# Side-chain replacements in an antibody Fv against ribonuclease P protein

The target is the ribonuclease P protein component from Gammaproteobacteria.

Target sequence: MPCAYTRQKRLTKTGEFNRVFLARNRIQDRLFSLVYAISDQERARLGLAIAKKNLRRAVDRNRVKRLTRESFRQSWGDLPALDIVVLAKKEVRLASNKQIFQSLESFWQKLMGK

Starting Fv, numbered sequentially along each chain (H: heavy, L: light; target residues carry no prefix): VH: QVQLQESGPGLVKPSETLSLTCTVSGFSYRYVFIHWVRQAPGKGLEWLGVINAGGYKSYNTPFTSRLTISVDTSKNQFSLKLSSVTAADTAVYYCARLFSARDHHWGQGTLVTVSS VL: EIVLTQSPDFQSVTPKEKVTITCRASQSVSRFLHWYQQKPDQSPKLLIKHASTLQSGIPSRFSGSGSGTDFTLTINSLEAEDAATYYCQQTYSEPLTFGQGTKLEIK

This is the structural model for those sequences.
Amino acid sequence: MPCAYTRQKRLTKTGEFNRVFLARNRIQDRLFSLVYAISDQERARLGLAIAKKNLRRAVDRNRVKRLTRESFRQSWGDLPALDIVVLAKKEVRLASNKQIFQSLESFWQKLMGK
Amino acid sequence: QVQLQESGPGLVKPSETLSLTCTVSGFSYRYVFIHWVRQAPGKGLEWLGVINAGGYKSYNTPFTSRLTISVDTSKNQFSLKLSSVTAADTAVYYCARLFSARDHHWGQGTLVTVSS
Amino acid sequence: EIVLTQSPDFQSVTPKEKVTITCRASQSVSRFLHWYQQKPDQSPKLLIKHASTLQSGIPSRFSGSGSGTDFTLTINSLEAEDAATYYCQQTYSEPLTFGQGTKLEIK
């Protein structure tokens, strides 16, 4: 129930995405880049920027989107109130589900101040 | 009842370190951010930085070399240290809960004077 | 860094008159623009959040409008207790910034 990726957990508006990009807070690894800003909501929200130029096939984009949402949903209860945009790099296409979850979990822990 | 209360020494000598605390109560600060803002006498408001209970923090660019913001969750206290102060650092210092879906709250402020 | 420029810096006004204060941002802040009132020796008091949302307990003579780069705080029928300094603030991007302030005095 508390872990559901529903309702107010999504960044959907262009203005919200732009604000996060302008904040210039960024962490990254081989698979992803995450940009973030302090949210005006009570809890963390997730936006996805899974560009065609990095993942040409829709199935690949949809897989990464699904895995990212699931990872975020599992960590949402502990995240500070940040607006977070996840950008996939080309290298994610060949990464296993395990590698993707390990990468994203490392990011969530960094955003928690670990 | 949300409360934020700044405290500190009032007077600091030039070149020394200014140290302040902000004691918070009446709300859960696990997910929220505490901001520090100052105001020199007769001047406008200047944002210094922000921290959350997990240790996430960000500083305004001119202060990155001199400013440290921290939190002690066992005491419900947020702290600010500003090193190598000059007369230009004389100001009222505020802590505030900004960026809240609920309410914004400011502490009452504490004056710090930098003087020989 | 997003610079907020208020106008005017100072205004002396007669009670009951309409007062308009403007705030211009050096780049878009969408609707992430807020208005504060500050009286001497007091902390800032939030009047308007997100350009136009009047805060609880703030008299209805206060209103805000705008989005993007141009914002306005309006006081319809100024009262004596409205003598204060007014600041705009953006929370769109760090560093958070404030306008330089507009001091209102009563004639």

All structures and binding outcomes here are computed predictions, not measurements.

## Variant 1: H:R30->F + H:A101->H

The predicted effect of this pair on binding, judged against the starting design, is a large reduction. Originally, H:R30 in CDR-H1 forms a salt bridge with D78, and H:A101 in CDR-H3 rests against Q41 and E42. The variant cannot be placed reliably. Phenylalanine cannot keep the charge pairing and histidine may crowd the loop, so either could be responsible.

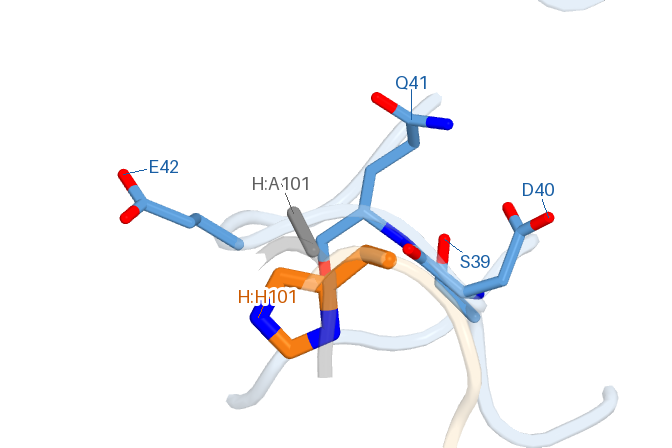
H:A101->H laid onto the earlier pose near Q41 and E42, with the old side chain gray, the new one orange and target residues blue. Here and below, any dashes link polar atoms that lie close in one sampled model; only those that persist from model to model count as bonds in the text.

## Variant 2: H:V50->E + H:Y56->V

Summary for these CDR-H2 replacements: a large predicted setback. Both original residues lie against I38, while H:Y56 also contacts Y36 and L82 and hydrogen-bonds to N25. No dependable pose emerges. A charge beside this largely hydrophobic patch, together with the loss of the covering ring, is probably a poor match.

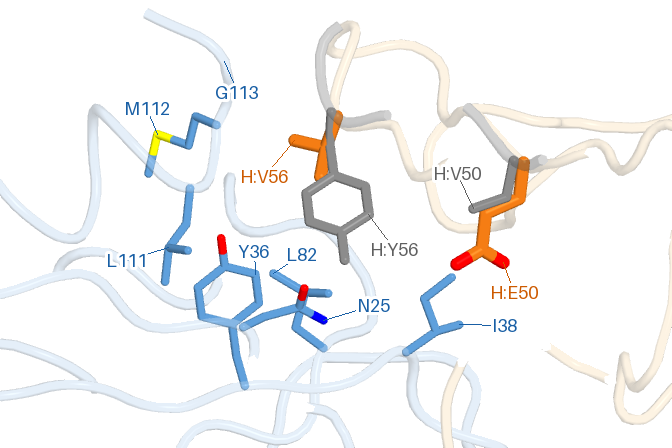
H:V50->E + H:Y56->V laid onto the earlier pose near N25, Y36, I38 and L82.

## Variant 3: H:G54->V

H:G54->V is expected to leave the binder holding the target less tightly. The CDR-H2 glycine grazes M112 and G113, whereas valine leans on P80 and makes a backbone hydrogen bond with G113. These added contacts do not explain the decline.

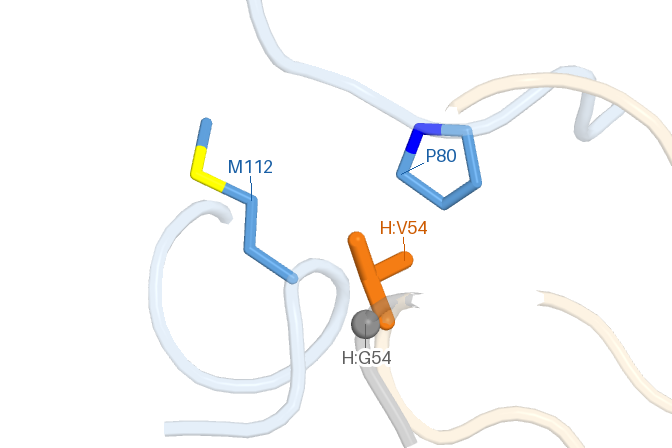
H:G54->V beside P80 and M112.

## Variant 4: H:R30->K

The modelled effect of H:R30->K, judged against the starting design, is an improvement. Lysine keeps the salt bridge to D78 and adds a hydrogen bond to the G77 backbone, suggesting that its compact charged tip suits this spot. Elsewhere, L:R31 gains a salt bridge with D40. This variant becomes the current lead.

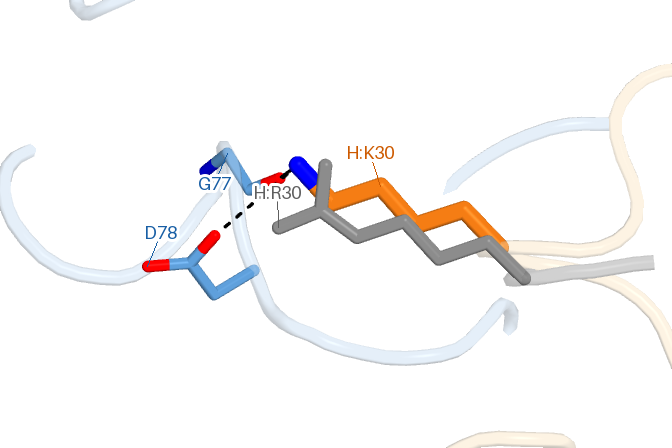
H:R30->K beside G77 and D78.

## Variant 5: H:G54->V + H:F99->N

Summary for this pair: a large computed setback. In the current lead, H:G54 skims M112 and G113, and H:F99 in CDR-H3 covers I38 and S39. The variant's placement is uncertain. Losing the ring may hurt in this setting, but the valine was already unfavorable alone.

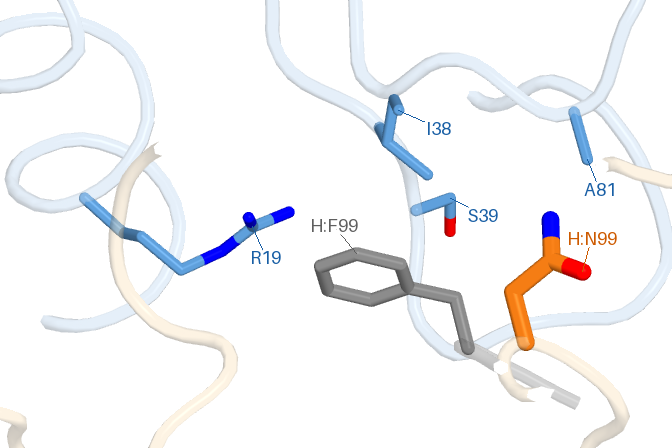
H:F99->N near I38 and S39.

## Variant 6: H:Y31->I + H:G54->Q + H:G55->N + H:F99->Y

These replacements are predicted to leave the binder attached far less tightly. H:Y31 in CDR-H1 normally contacts R43 and hydrogen-bonds to the backbones of G77 and A81. The glycines sit by M112 and G113, and H:F99 meets I38 and S39. Removing a ring while restricting a glycine-rich loop could spoil the fit, but there is no trustworthy pose to check.

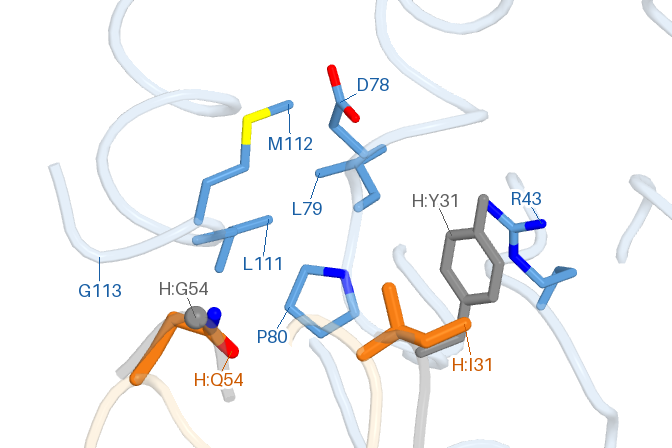
H:Y31->I + H:G54->Q near R43, P80 and M112.

## Variant 7: H:G54->V + L:L96->Y

Judged against the current lead, the predicted effect of this pair is an improvement. H:V54 settles against M112, which glycine only brushed. In CDR-L3, L:Y96 just reaches R19 and I38, where leucine had no lasting contact. L:K49 gains a hydrogen bond to the D40 backbone, while H:K30 loses its bond to G77, H:N52 eases off P80, and H:F99 leaves I38.

Since valine alone was unfavorable earlier, its value seems to depend on the surrounding sequence. Both replacements are carried forward.

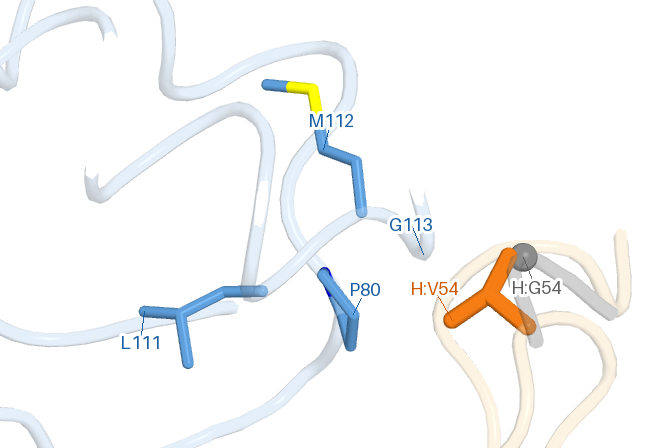
H:G54->V near P80, M112 and G113.

## Variant 8: H:Y31->F + H:Y56->V + L:T91->A + L:Y92->F

Summary for this set: a large predicted setback. H:F31 keeps tyrosine's contacts with R43 and A81 and extends along G77 to P80, and L:F92 stays against R19 and L22. However, H:V56 gives up Y36 and I38, and the backbone hydrogen bond from L:T91 to R19 disappears. Uncovering the hydrophobic patch is a plausible cause, as in variant 2, though it is not isolated.

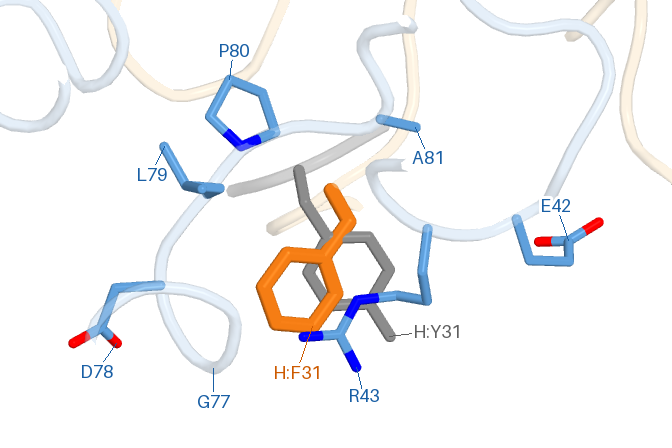
H:Y31->F near R43 and G77 to A81.

## Variant 9: H:Y31->A + L:F32->M + L:T91->S + L:Y96->L

These replacements are expected to loosen binding. H:A31 loses the packing against R43 and the backbone bond with A81. In CDR-L1, L:M32 keeps R19 but trades E16 for D40. L:S91 loses the bond to R19, and L:L96 withdraws from the target. Removing several rings probably leaves the interface less well filled.

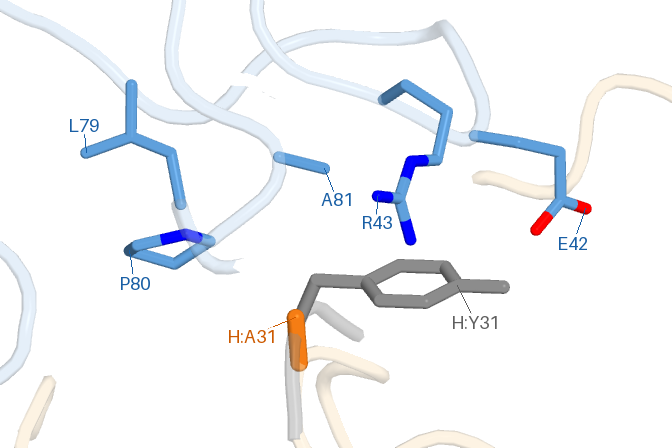
H:Y31->A near R43, P80 and A81.

## Variant 10: H:F99->R + L:F32->H

The computed effect of this pair, relative to the current lead, is a large reduction in binding. H:F99 had rested on D40, and L:F32 on E16 and R19. Arginine might seem a natural partner for D40, yet no convincing complex results. The smaller, more polar histidine may cover the target helix poorly.

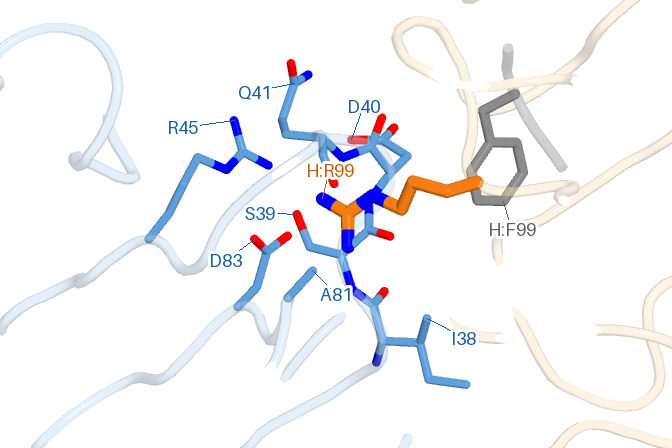
H:F99->R laid onto the earlier pose near I38, D40 and R45.

## Variant 11: H:K57->Q + H:A101->G + L:T91->Y

Summary for this combination: a large modelled setback. H:Q57, like the lysine, stays off the target. H:G101 makes a backbone hydrogen bond with D40 where alanine had no stable contact, and L:Y91 trades the bond to R19 for packing against D40. The pose shifts, separating H:F33 from P80, and H:F99 and L:K49 from D40. Those losses may outweigh the local gains.

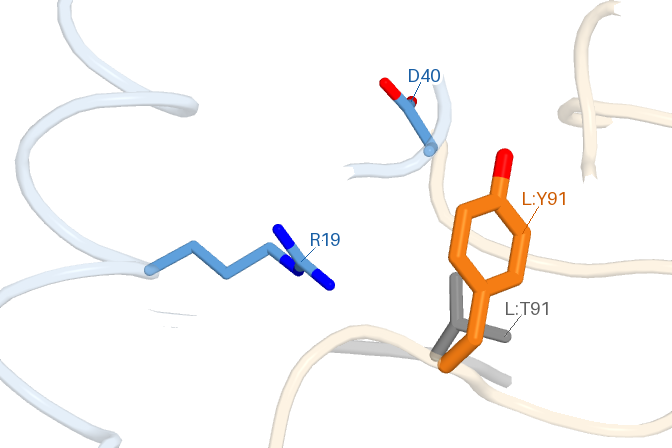
L:T91->Y beside R19 and D40.

## Variant 12: H:V50->Q + H:N52->Y + L:S30->T

These replacements are predicted to leave the binder gripping much more weakly. H:V50 had pressed against I38, while H:N52 and L:S30 only grazed P80 and G15, respectively. The new contacts cannot be assigned reliably. As in variant 2, a longer polar residue facing I38 is suspect, although the tyrosine could also crowd P80.

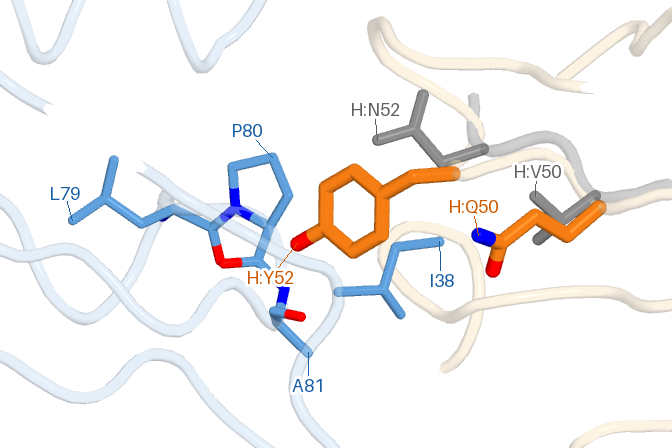
H:V50->Q + H:N52->Y laid onto the earlier pose near I38 and P80.

## Variant 13: H:F99->G + L:Y92->F

Against the current lead, the predicted effect of this pair is reduced binding. L:F92 preserves the packing against R19 and L22 and adds a backbone bond to R19, but H:G99 merely skims D40, which the ring had covered. Despite some new contacts elsewhere, H:Y31 loses its bond with A81, H:F33 leaves P80, and H:V54 moves from M112 to P80. The cost may lie in this heavy-chain rearrangement.

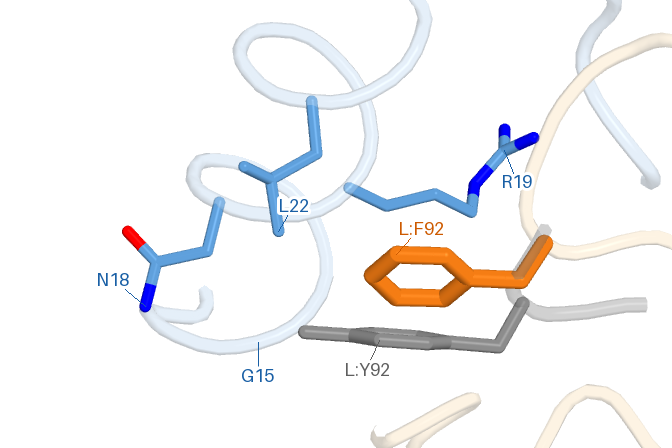
L:Y92->F beside R19 and L22.

## Variant 14: L:F32->N

Summary for L:F32->N: a large predicted setback. Phenylalanine lies across E16 and R19, and with asparagine the Fv finds no well-defined position. This replacement is made alone, so it accounts for the loss. A short amide probably cannot match a broad ring against the carbon stems of these charged side chains.

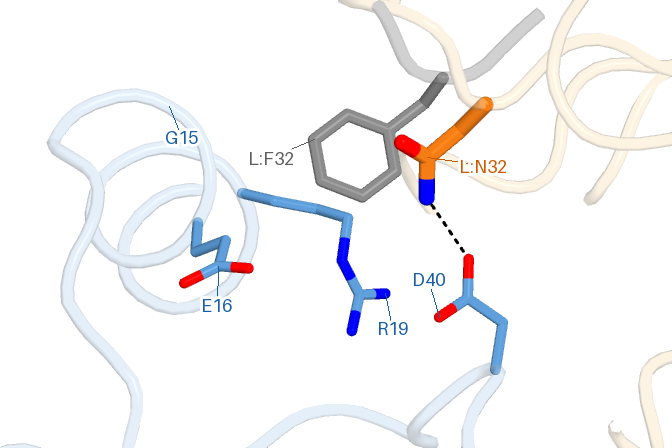
L:F32->N near G15, E16 and R19.

## Variant 15: H:Y31->W + L:F32->Y + L:Y96->W

These aromatic exchanges are expected to leave the binder less tightly bound. H:W31 retains R43 and A81 and adds P80, L:Y32 keeps R19 but swaps E16 for D40, and L:W96 goes from tyrosine's light touch to packing against I38 and D40. The contacts offer no clear explanation, although E16 is released here, as in variant 9.

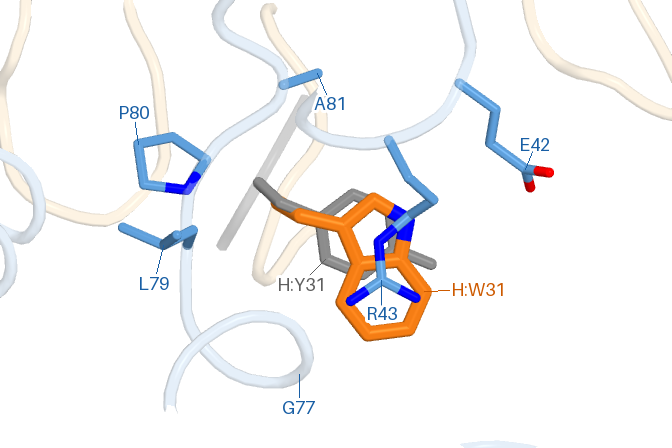
H:Y31->W near R43, P80 and A81.

## Variant 16: H:S58->Q + H:F99->N + H:A101->G + L:S30->D

The modelled effect of this set, judged against the current lead, is an improvement. H:N99 lies against I38, where phenylalanine lay against D40. H:Q58 now brushes N25 and H:G101 brushes D40 to E42, both from previously disengaged positions, while L:D30 grazes G15 as serine did.

A slimmer CDR-H3 may follow the target loop more easily, but these faint contacts establish no cause. H:F99->N also appeared in the unfavorable variant 5, so context seems to matter again. All four replacements join the current lead.

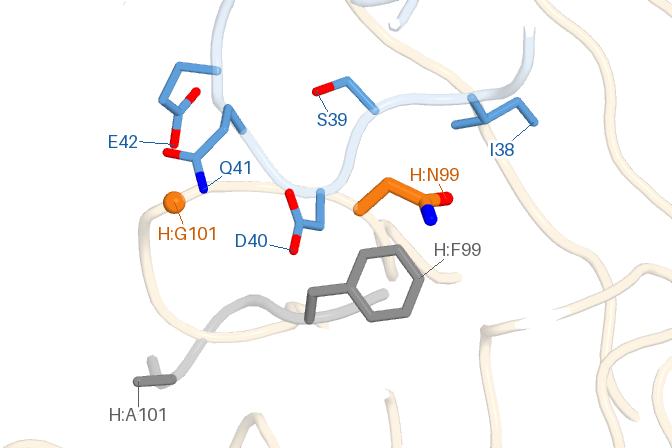
H:F99->N + H:A101->G near I38 to E42, with the old binder laid onto the new pose.

## Variant 17: H:D103->S + L:T91->Y + L:P95->R

These replacements are predicted to leave the binder holding the target more tightly. H:S103 hydrogen-bonds to E42 through its backbone and side chain, whereas aspartate made no lasting contact and may have been repelled. L:Y91 turns a light touch on R19 into a backbone hydrogen bond and leans on D40. L:R95, like proline, stays clear of the target.

H:S100 gains bonds to the D40 backbone and H:V54 meets G113, although H:F33 releases P80, H:N99 releases I38, and L:H50 loses its bond to D40. The reshaped CDR-H3 may accommodate L:Y91 better than in variant 11. All three replacements are kept.

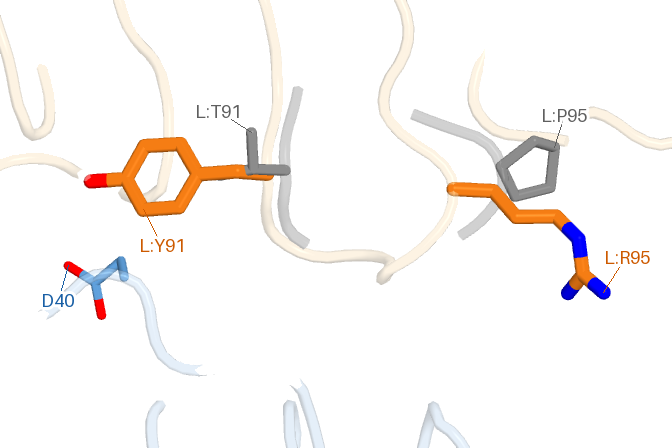
L:T91->Y + L:P95->R shown with D40.

## The final design and what the target favors

Variant 17 is the best overall, with far better predicted binding than the start and a confidently modelled interface. It carries H:R30->K + H:G54->V + H:S58->Q + H:F99->N + H:A101->G + H:D103->S + L:S30->D + L:T91->Y + L:P95->R + L:L96->Y.

Final sequence: VH: QVQLQESGPGLVKPSETLSLTCTVSGFSYKYVFIHWVRQAPGKGLEWLGVINAVGYKQYNTPFTSRLTISVDTSKNQFSLKLSSVTAADTAVYYCARLNSGRSHHWGQGTLVTVSS VL: EIVLTQSPDFQSVTPKEKVTITCRASQSVDRFLHWYQQKPDQSPKLLIKHASTLQSGIPSRFSGSGSGTDFTLTINSLEAEDAATYYCQQYYSERYTFGQGTKLEIK

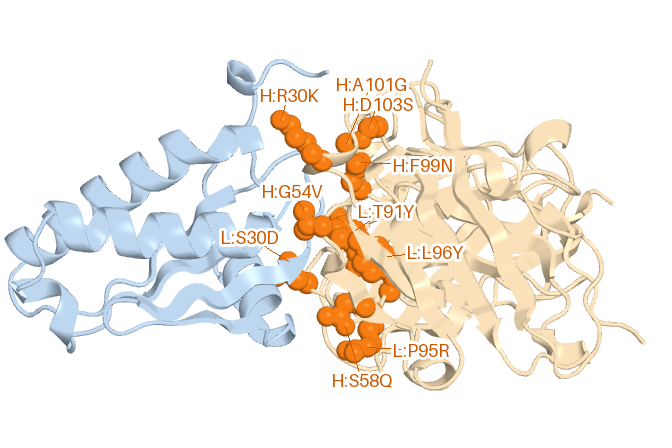
The final complex, with the target pale blue, the binder pale orange and side chains that differ from the start as orange spheres.

The predictions favor hydrophobic cover over I38, supplied by H:F33, H:V50 and H:Y56, with L:E94 alongside hydrogen-bonding to N25 and the I38 backbone. They also favor rings against long charged side chains: L:F32 on E16 and R19, L:Y92 on R19, and H:Y31 on R43. Opposite D78, H:K30 is preferred over arginine. The loop from D40 to E42 appears to suit small hydrogen-bonding residues, notably H:S100 and H:S103.

The clearest thing to avoid is a small polar replacement for L:F32. Evidence from combined replacements also argues against polar residues at H:V50, removing the rings of H:Y31 or H:Y56, and simply enlarging aromatics. H:V54, H:N99 and L:Y91 each occur in both favored and disfavored variants, so the predictions support them only together with suitable changes elsewhere.